# Mutating a nanobody against a RelE/ParE family toxin

The target was a type II toxin-antitoxin system RelE/ParE family toxin.

Target sequence: MTCGIIFSDRALKQLKKTGKNVQKRIISTLERIKIRPHAHVTKLVGDPGYRLQVGDYRVILDIDEGDLVILVIKTGHRKKIYK

Starting nanobody, numbered sequentially rather than by an antibody scheme: QVKLEESGGGLVQAGGSLRLSCAASGSVSSIFSMGWFRQAPGKEREFVADITIQIGIIYYADSVKGRFTIYRDNYKNTVYLQMNSLKPEDTAVYYCNAEGLYSPDNYWGQGTQVTVSS

Predicted starting complex, target first:
């Protein structure tokens, strides 16, 4: 039984707005970590679920019976002036 | 190591239809996108359409939008290009292409000739 990756409709729409290079990076990262997802994700504070940082993007997800359920993909990009 | 096999090309009258097929074999789990490029005599190879395998995002060249449809068979690692309302300008060798998920590698089929007579 292989771990699956399931994209919500919201996450798909958000991913479609990115370029192919961003899509490849997010998808390849998810494929690599799905074997041991808890070693790579951070538990959210105050909300259910987990966060995974991929470059300038934050991926909000649940882990459900070994499957990664991708809920939101949003830029966590900080402009240089905000760091 | 990905191998691509195209089929479905041929000669058709303007306004006609053809369906191209591309079957992938080998390391198919490492494919990010599959699609089609074409090259007419004396012209550069140009993008036609592709689909991202994991998420199903589809892109078309403007010249084929509304006439061509790309889709895949979930069970056979096969991508199809349904070409409707064909024009003489669509005459070209059509190449299947796959882009790797983990690297910039691209894989190409041998090409299939599509000829649209006026």
């Amino acid at each position: 039984m292989t771990c699956g990756i399931i994209f919500s409709d919201r996450a798909l729409k958000q991913l479609k707005k990115t370029g192919k290079n961003v899509q490849k990076r997010i998808i390849s990262t998810l494929e690599r970590i799905k074997i041991r997802p808890h070693a790579h994700v951070t538990k959210l504070v105050g909300d259910p679920g987990y966060r995974l940082q991929v470059g300038d993007y934050r991926v909000i997800l649940d882990i459900d019976e070994g499957d990664l359920v991708i809920l939101v993909i949003k830029t966590g990009h900080r402009k240089k002036i905000y760091k | 190591q990905v191998k691509l096999e195209e089929s479905g090309g041929g000669l058709v009258q303007a306004g006609g239809s053809l369906r191209l097929s591309c079957a992938a074999s080998g390391s198919v789990s490492s494919i990010f996108s599959m699609g089609w490029f074409r090259q007419a005599p004396g012209k550069e190879r140009e993008f036609v359409a592709d689909i991202t395998i994991q998420i199903g995002i589809i892109y078309y060249a403007d010249s084929v939008k509304g006439r061509f449809t790309i889709y895949r068979d979930n069970y056979k690692n096969t991508v199809y290009l349904q070409m409707n309302s064909l024009k003489p300008e669509d005459t070209a060798v059509y190449y299947c292409n796959a882009e790797g998920l983990y690297s910039p590698d691209n894989y190409w089929g041998q090409g299939t000739q599509v000829t649209v007579s006026s």

Every structure and effect on binding described here came from computation, not from experiment.

## The loops around target K20, K24 and S28

The first variant, Y59Q+L101H, was made from the starting nanobody, the initial template (the best design so far). In the binder's CDR2 loop, Y59 lay against target K20 and hydrogen-bonded to Q23, while L101 in CDR3 rested on target I27 and S28. With these mutations, the binder was expected to bind about as tightly, and the template stayed. Q59 only grazed target K20, but H101 hydrogen-bonded to target S28 and reached E31. Nearby contacts shifted too, so gains may have offset losses.

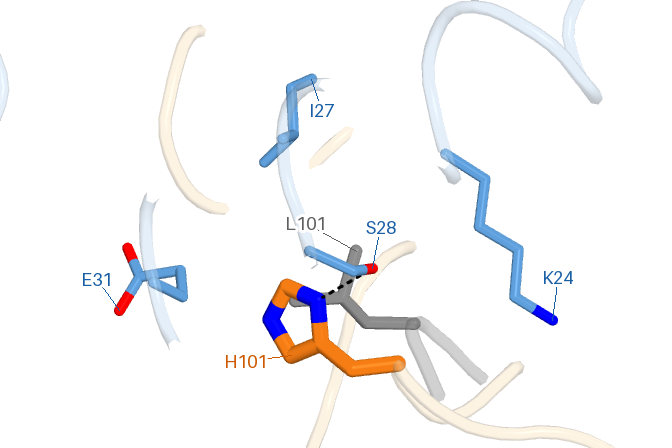
L101H beside target K24, I27, S28 and E31, with the old side chain gray, the new one orange and target residues blue. Here and below, any dashes link polar atoms that lie close in one sampled model; the text counts only contacts that most of the models share.

D50P+L101N+Y102F changed binder D50, which formed a salt bridge with target K20, along with L101 and Y102, which together covered target I27, S28, E31 and R32. This combination sharply impaired predicted binding and was dropped. The binder could not be placed reliably, leaving its contacts unknown. Proline may have distorted the strand leading into CDR2, though it was never tested alone.

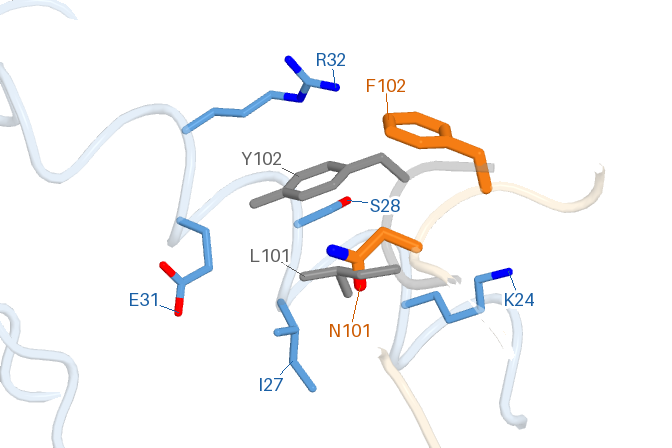
L101N+Y102F laid onto the template's pose, with target K24, I27, S28, E31 and R32.

F32D+D50Q+I57E+E99Q altered the binder residues facing the target's lysines. F32 in CDR1 lay across target K20, Q23 and K24, I57 touched target K16, and D50 and E99 paired with target K20 and K24, respectively. Modeling suggested much looser binding, with no dependable arrangement, and the template stood. Acidic groups can attract lysine tips, but perhaps could not replace packing along their hydrocarbon stems.

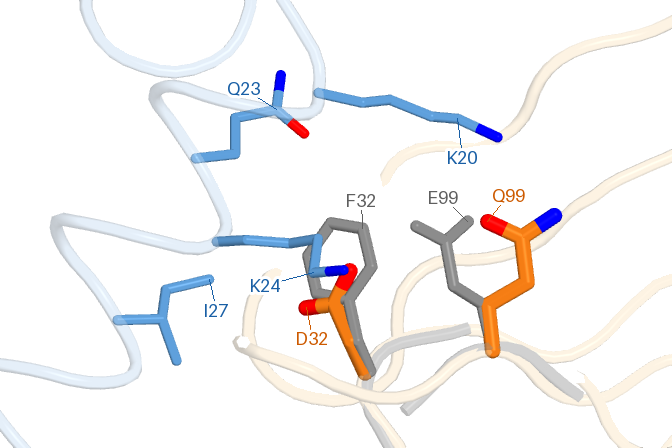
F32D+E99Q laid onto the template's pose, with target K20, Q23, K24 and I27.

## CDR2 and the hydrophobic patch

In D50R+I55L+Y59L+S103T, the binder's D50 and Y59 changed again. So did I55, nestled among target F7, L12, L15, Q23 and I27, and S103, whose backbone hydrogen-bonded to target K24. The variant was expected to bind about as tightly as the template and was not adopted. L55 and T103 preserved the old contacts, while R50 and L59 made no lasting ones. Binder E99 gained a salt bridge to target K20, possibly standing in for D50.

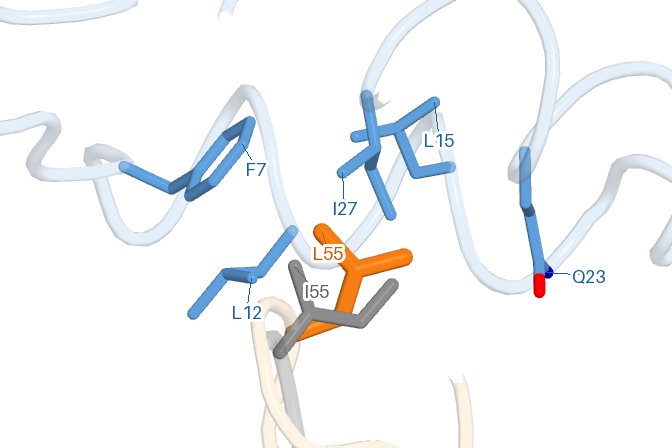
I55L among target F7, L12, L15, Q23 and I27.

I55W+I57N+Y102E replaced the binder's I55 on that hydrophobic patch, I57 against target K16, and Y102 against target S28, E31 and R32. The set greatly weakened predicted binding and was discarded. No trustworthy complex emerged. Tryptophan may have been too bulky for the patch, and glutamate may have been repelled by target E31.

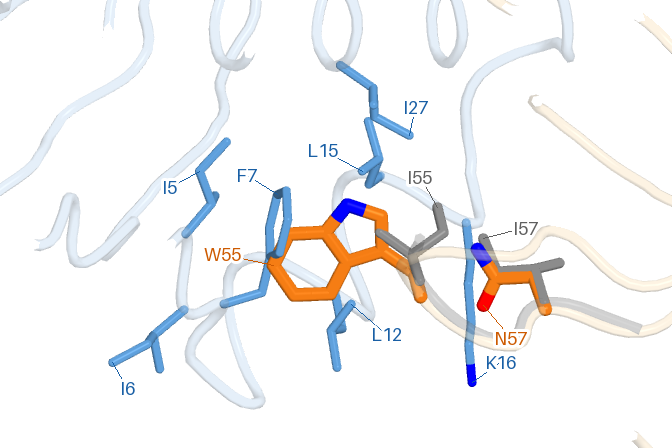
I55W+I57N laid onto the template's pose, with target I5, I6, F7, L12, L15, K16 and I27.

## The helical face from target K20 to R32

F32W+G100Y enlarged the binder's F32, which leaned on target K20, Q23 and K24, and G100, whose backbone hydrogen-bonded to target K24. The calculation pointed to far looser binding, so the template remained. The binding geometry was uncertain, but larger rings converging on the same lysine might have crowded it.

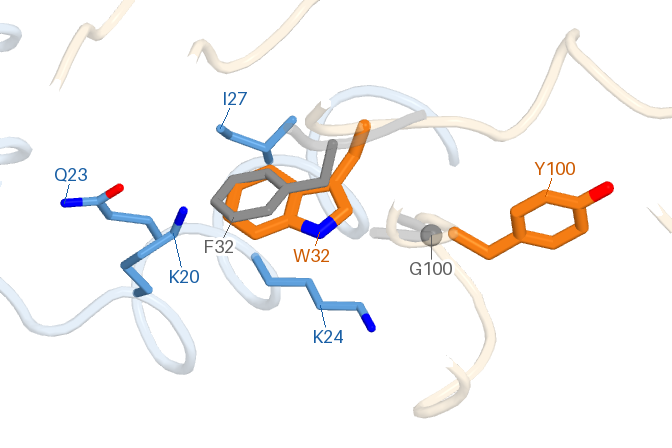
F32W+G100Y near target K20, Q23, K24 and I27.

G100D+Y102F gave that same glycine an acidic side chain and removed the hydroxyl from the binder ring lying on target S28, E31 and R32. With this pair, the binder was expected to bind more tightly, and it became the template. D100 kept the backbone bond and F102 the same packing partners, while binder F32 slipped off target K20. These contacts did not explain the gain. Extra negative charge near the target's lysines may have helped, as may a less polar ring.

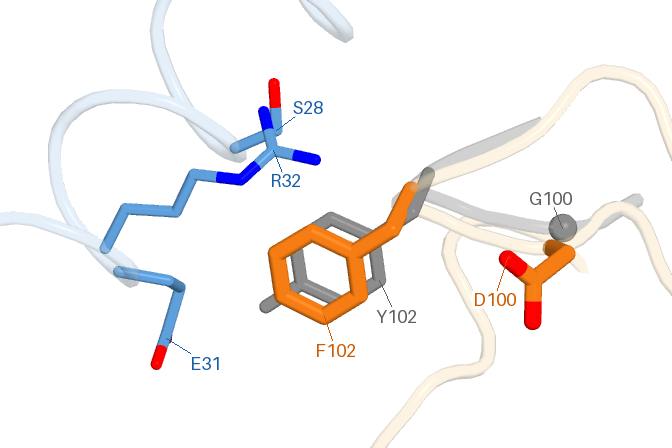
G100D+Y102F with target S28, E31 and R32.

T52V+I55L+S103T came next. Binder T52 only brushed target Q23, I55 now sat on target F7, L12, L15 and I27, and S103 held target K24 through its backbone. The modeled complex suggested tighter binding, and all three mutations were carried forward. V52 lightly touched target K20, Q23 and I27, L55 added target Q23, and T103 kept the backbone bond. Binder F32 also settled against target K20 and I27, so a snugger hydrophobic cluster was a plausible cause. Although I55L+S103T had appeared in a neutral variant, other mutations accompanied them there, so T52V could not take sole credit.

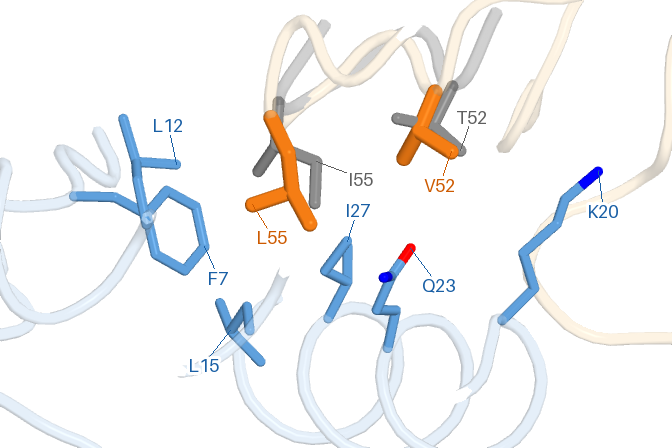
T52V+I55L with target F7, L12, L15, K20, Q23 and I27.

## Packing around target Q23 and I27

F32M+L55Y+L101F changed binder residues that approached target I27 from CDR1, CDR2 and CDR3. It was worth a look because it severely impaired predicted binding despite keeping largely hydrophobic side chains. The variant had no reliable placement and was rejected. Shape probably mattered, since rigid rings may not fit where leucines did.

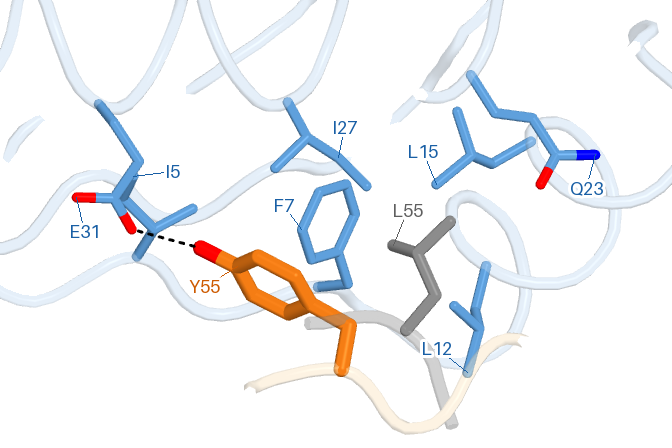
L55Y among target I5, F7, L12, L15, Q23, I27 and E31.

F32I+D100N removed the binder ring spanning target K20, Q23, K24 and I27, and neutralized D100, whose backbone bonded to target K24. The binder was expected to bind less tightly, and the template was retained. I32 reached only target K24 and I27, while N100 kept the backbone bond. Target K20 gained polar bonds to binder S33 and E99 but lost its packing with Y59. Reduced coverage, the missing charge or both could have been responsible.

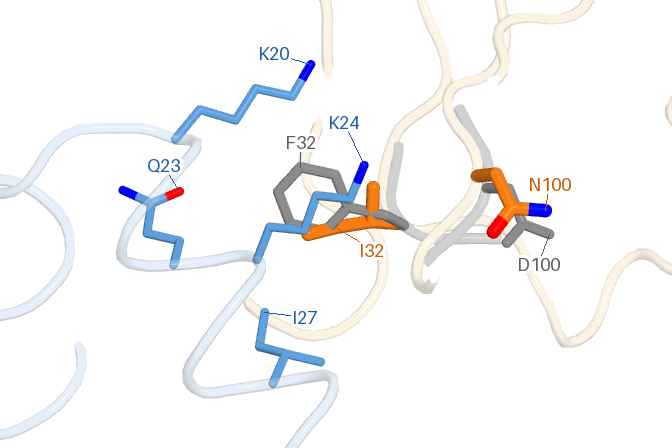
F32I+D100N near target K20, Q23, K24 and I27.

F32W+D100T+F102A revisited those binder positions beside target K24 and also trimmed F102, which covered target S28, E31 and R32. Modeling indicated a much weaker hold, without a well-defined complex, and the variant was set aside. Alanine probably left the helix uncovered. F32W had also appeared in an earlier steep loss, though never by itself.

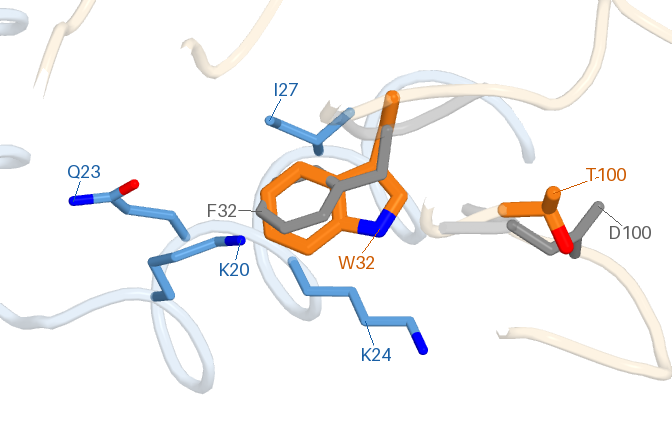
F32W+D100T near target K20, Q23, K24 and I27.

F32L+D50S+V52N+F102D changed the binder's ring, salt bridge and lightly touching valine around target K20, plus F102 beside target E31. These mutations greatly reduced predicted binding and were not kept. Contacts could not be assigned, but losing both phenylalanines plausibly removed much of the packing surface.

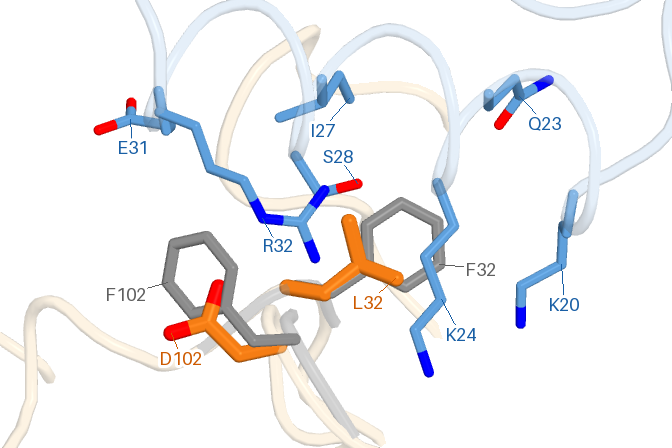
F32L+F102D laid onto the template's pose, with target K20, Q23, K24, I27, S28, E31 and R32.

S33R+V52Y+L55M+Y59R replaced binder S33 and V52, which skimmed target K20, Y59, which pressed against it, and L55 on the hydrophobic patch. The variant was expected to bind far less tightly, leaving the template in place. Its position on the target was unresolved. Arginines may have been unwelcome so near the target's lysines, although D50R had been tolerated, and tyrosine may have overfilled the space at 52.

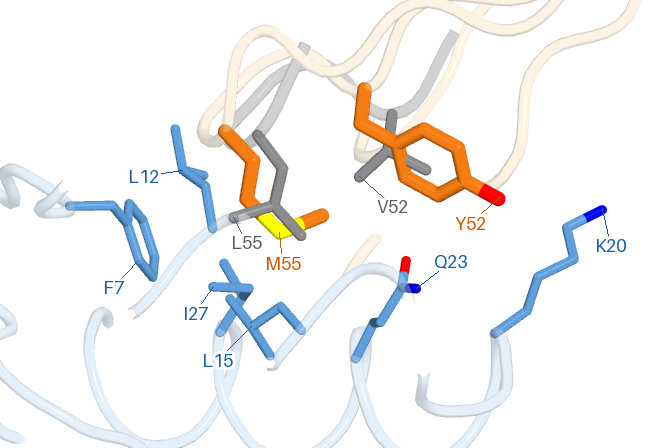
V52Y+L55M with target F7, L12, L15, K20, Q23 and I27.

L55N+L101G exchanged the binder's L55, on target F7, L12, L15, Q23 and I27, and L101, on target I27 and S28. The computation suggested much looser binding, and the pair was abandoned. No convincing complex formed, probably because neither a polar amide nor glycine could cover the nonpolar surface around target I27.

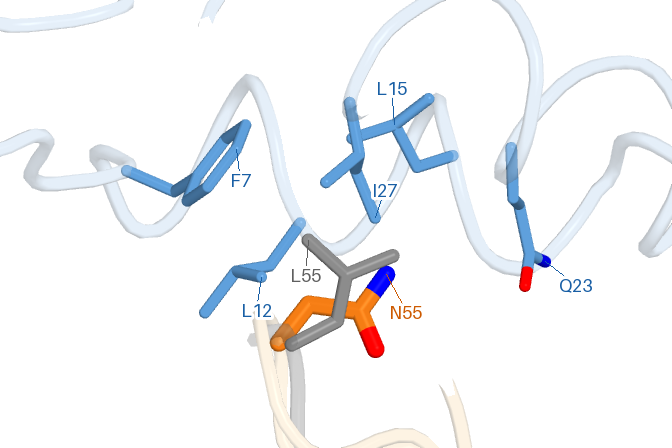
L55N laid onto the template's pose, with target F7, L12, L15, Q23 and I27.

F32D+E99Q+F102M altered the binder's F32 over target K24, E99 in a salt bridge with that lysine, and F102 on target S28, E31 and R32. The combination strongly impaired predicted binding, and the template held. With no dependable structure, the cause remained open, but target K24 stood to lose both its aromatic cover and its established charge partner.

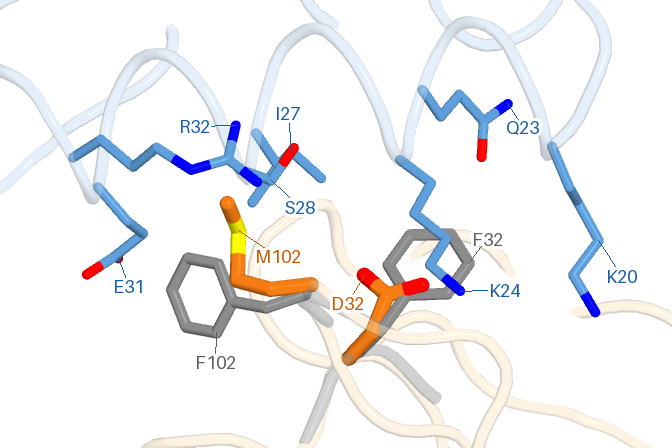
F32D+F102M laid onto the template's pose, with target K20, Q23, K24, I27, S28, E31 and R32.

## The target's strand and neighboring E31

In S30R+Q54M+I58P+P104A, binder Q54 had rested on target I27 and P104 had grazed target K24, while S30 and I58 had no persistent target contact. With these mutations, the binder was expected to bind more tightly, and all four entered the template. M54 kept target I27 and extended to E31 and the strand residues I5 and F7. Binder R30, P58 and A104 gained no contacts. Methionine's flexible, nonpolar chain was therefore the likeliest contributor, although the others could have affected loop shape.

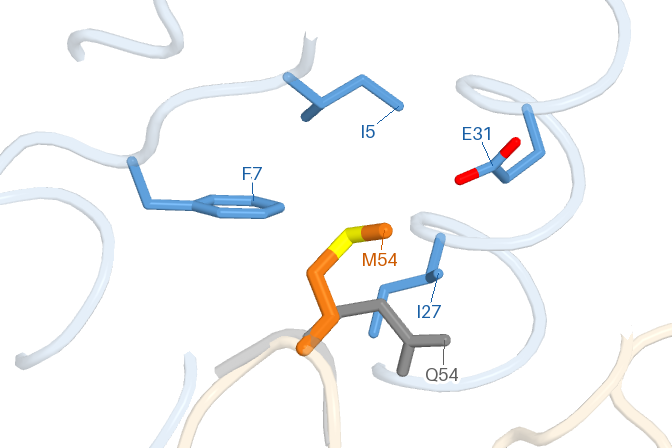
Q54M with target I5, F7, I27 and E31.

I57D+E99Y+L101D changed binder I57 against target K16, E99 paired with target K24, and L101, which now touched target I27, S28 and E31. Modeling suggested far weaker binding, and the variant was passed over. It could not be positioned with confidence. Lost packing, a lost salt bridge and an acid near target E31 were all possible causes.

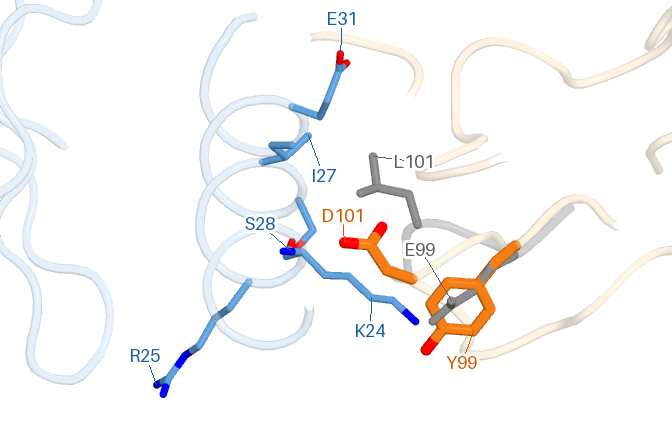
E99Y+L101D laid onto the template's pose, with target K24, R25, I27, S28 and E31.

L101D+T103V replaced that same binder leucine along with T103, whose backbone hydrogen-bonded to target K24. The pair deserved attention because it greatly impaired predicted binding yet left interpretable contacts. D101 sat close to the like-charged target E31, V103 lost the backbone bond and merely brushed target K24, and binder F102 came off target E31. Repulsion may have displaced CDR3, though valine's share was not isolated. The template was unchanged.

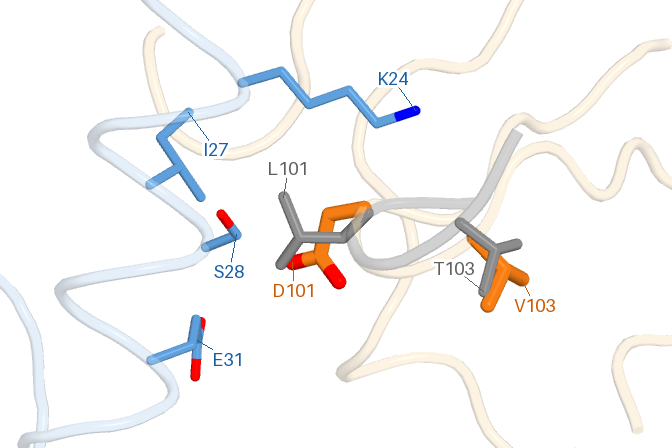
L101D+T103V with target K24, I27, S28 and E31.

## The whole interface

The best design carried S30R+T52V+Q54M+I55L+I58P+G100D+Y102F+S103T+P104A. Its interface was modeled with confidence, and it was predicted to bind far more tightly than the starting nanobody.

Final sequence: QVKLEESGGGLVQAGGSLRLSCAASGSVSRIFSMGWFRQAPGKEREFVADIVIMLGIPYYADSVKGRFTIYRDNYKNTVYLQMNSLKPEDTAVYYCNAEDLFTADNYWGQGTQVTVSS

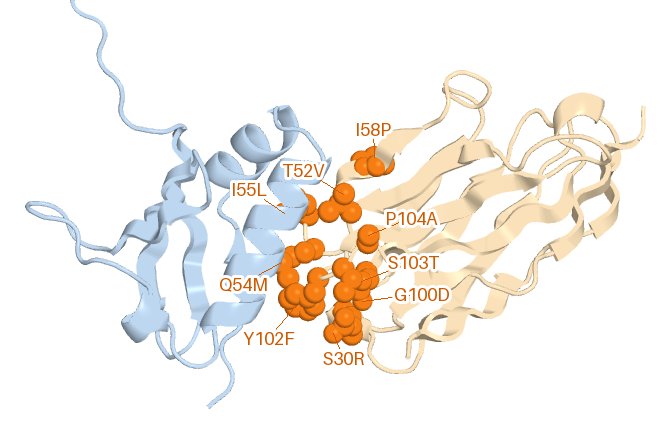
The final complex, with the target pale blue, the binder pale orange and side chains that differ from the start as orange spheres.

Overall, the predictions favored a binder that covered the target's I5, F7, L12, L15 and I27 with nonaromatic hydrophobic side chains, here M54 and L55, flanked by V52 and I57. Along the target helix, they favored phenylalanine at binder positions 32 and 102 and leucine at 101, where histidine was also tolerated. Target K24 was best served by an acidic partner at binder position 99 and backbone hydrogen bonds from D100 and T103. The binder's D50 and Y59, beside target K20, appeared more replaceable.

The predictions disfavored variants with large rings or a polar amide at binder position 55, any tested replacement of F32 or E99, small or acidic residues at 102, or an acid at 101 beside target E31. Because mutations always came in groups, each of these preferences remained an inference from combinations.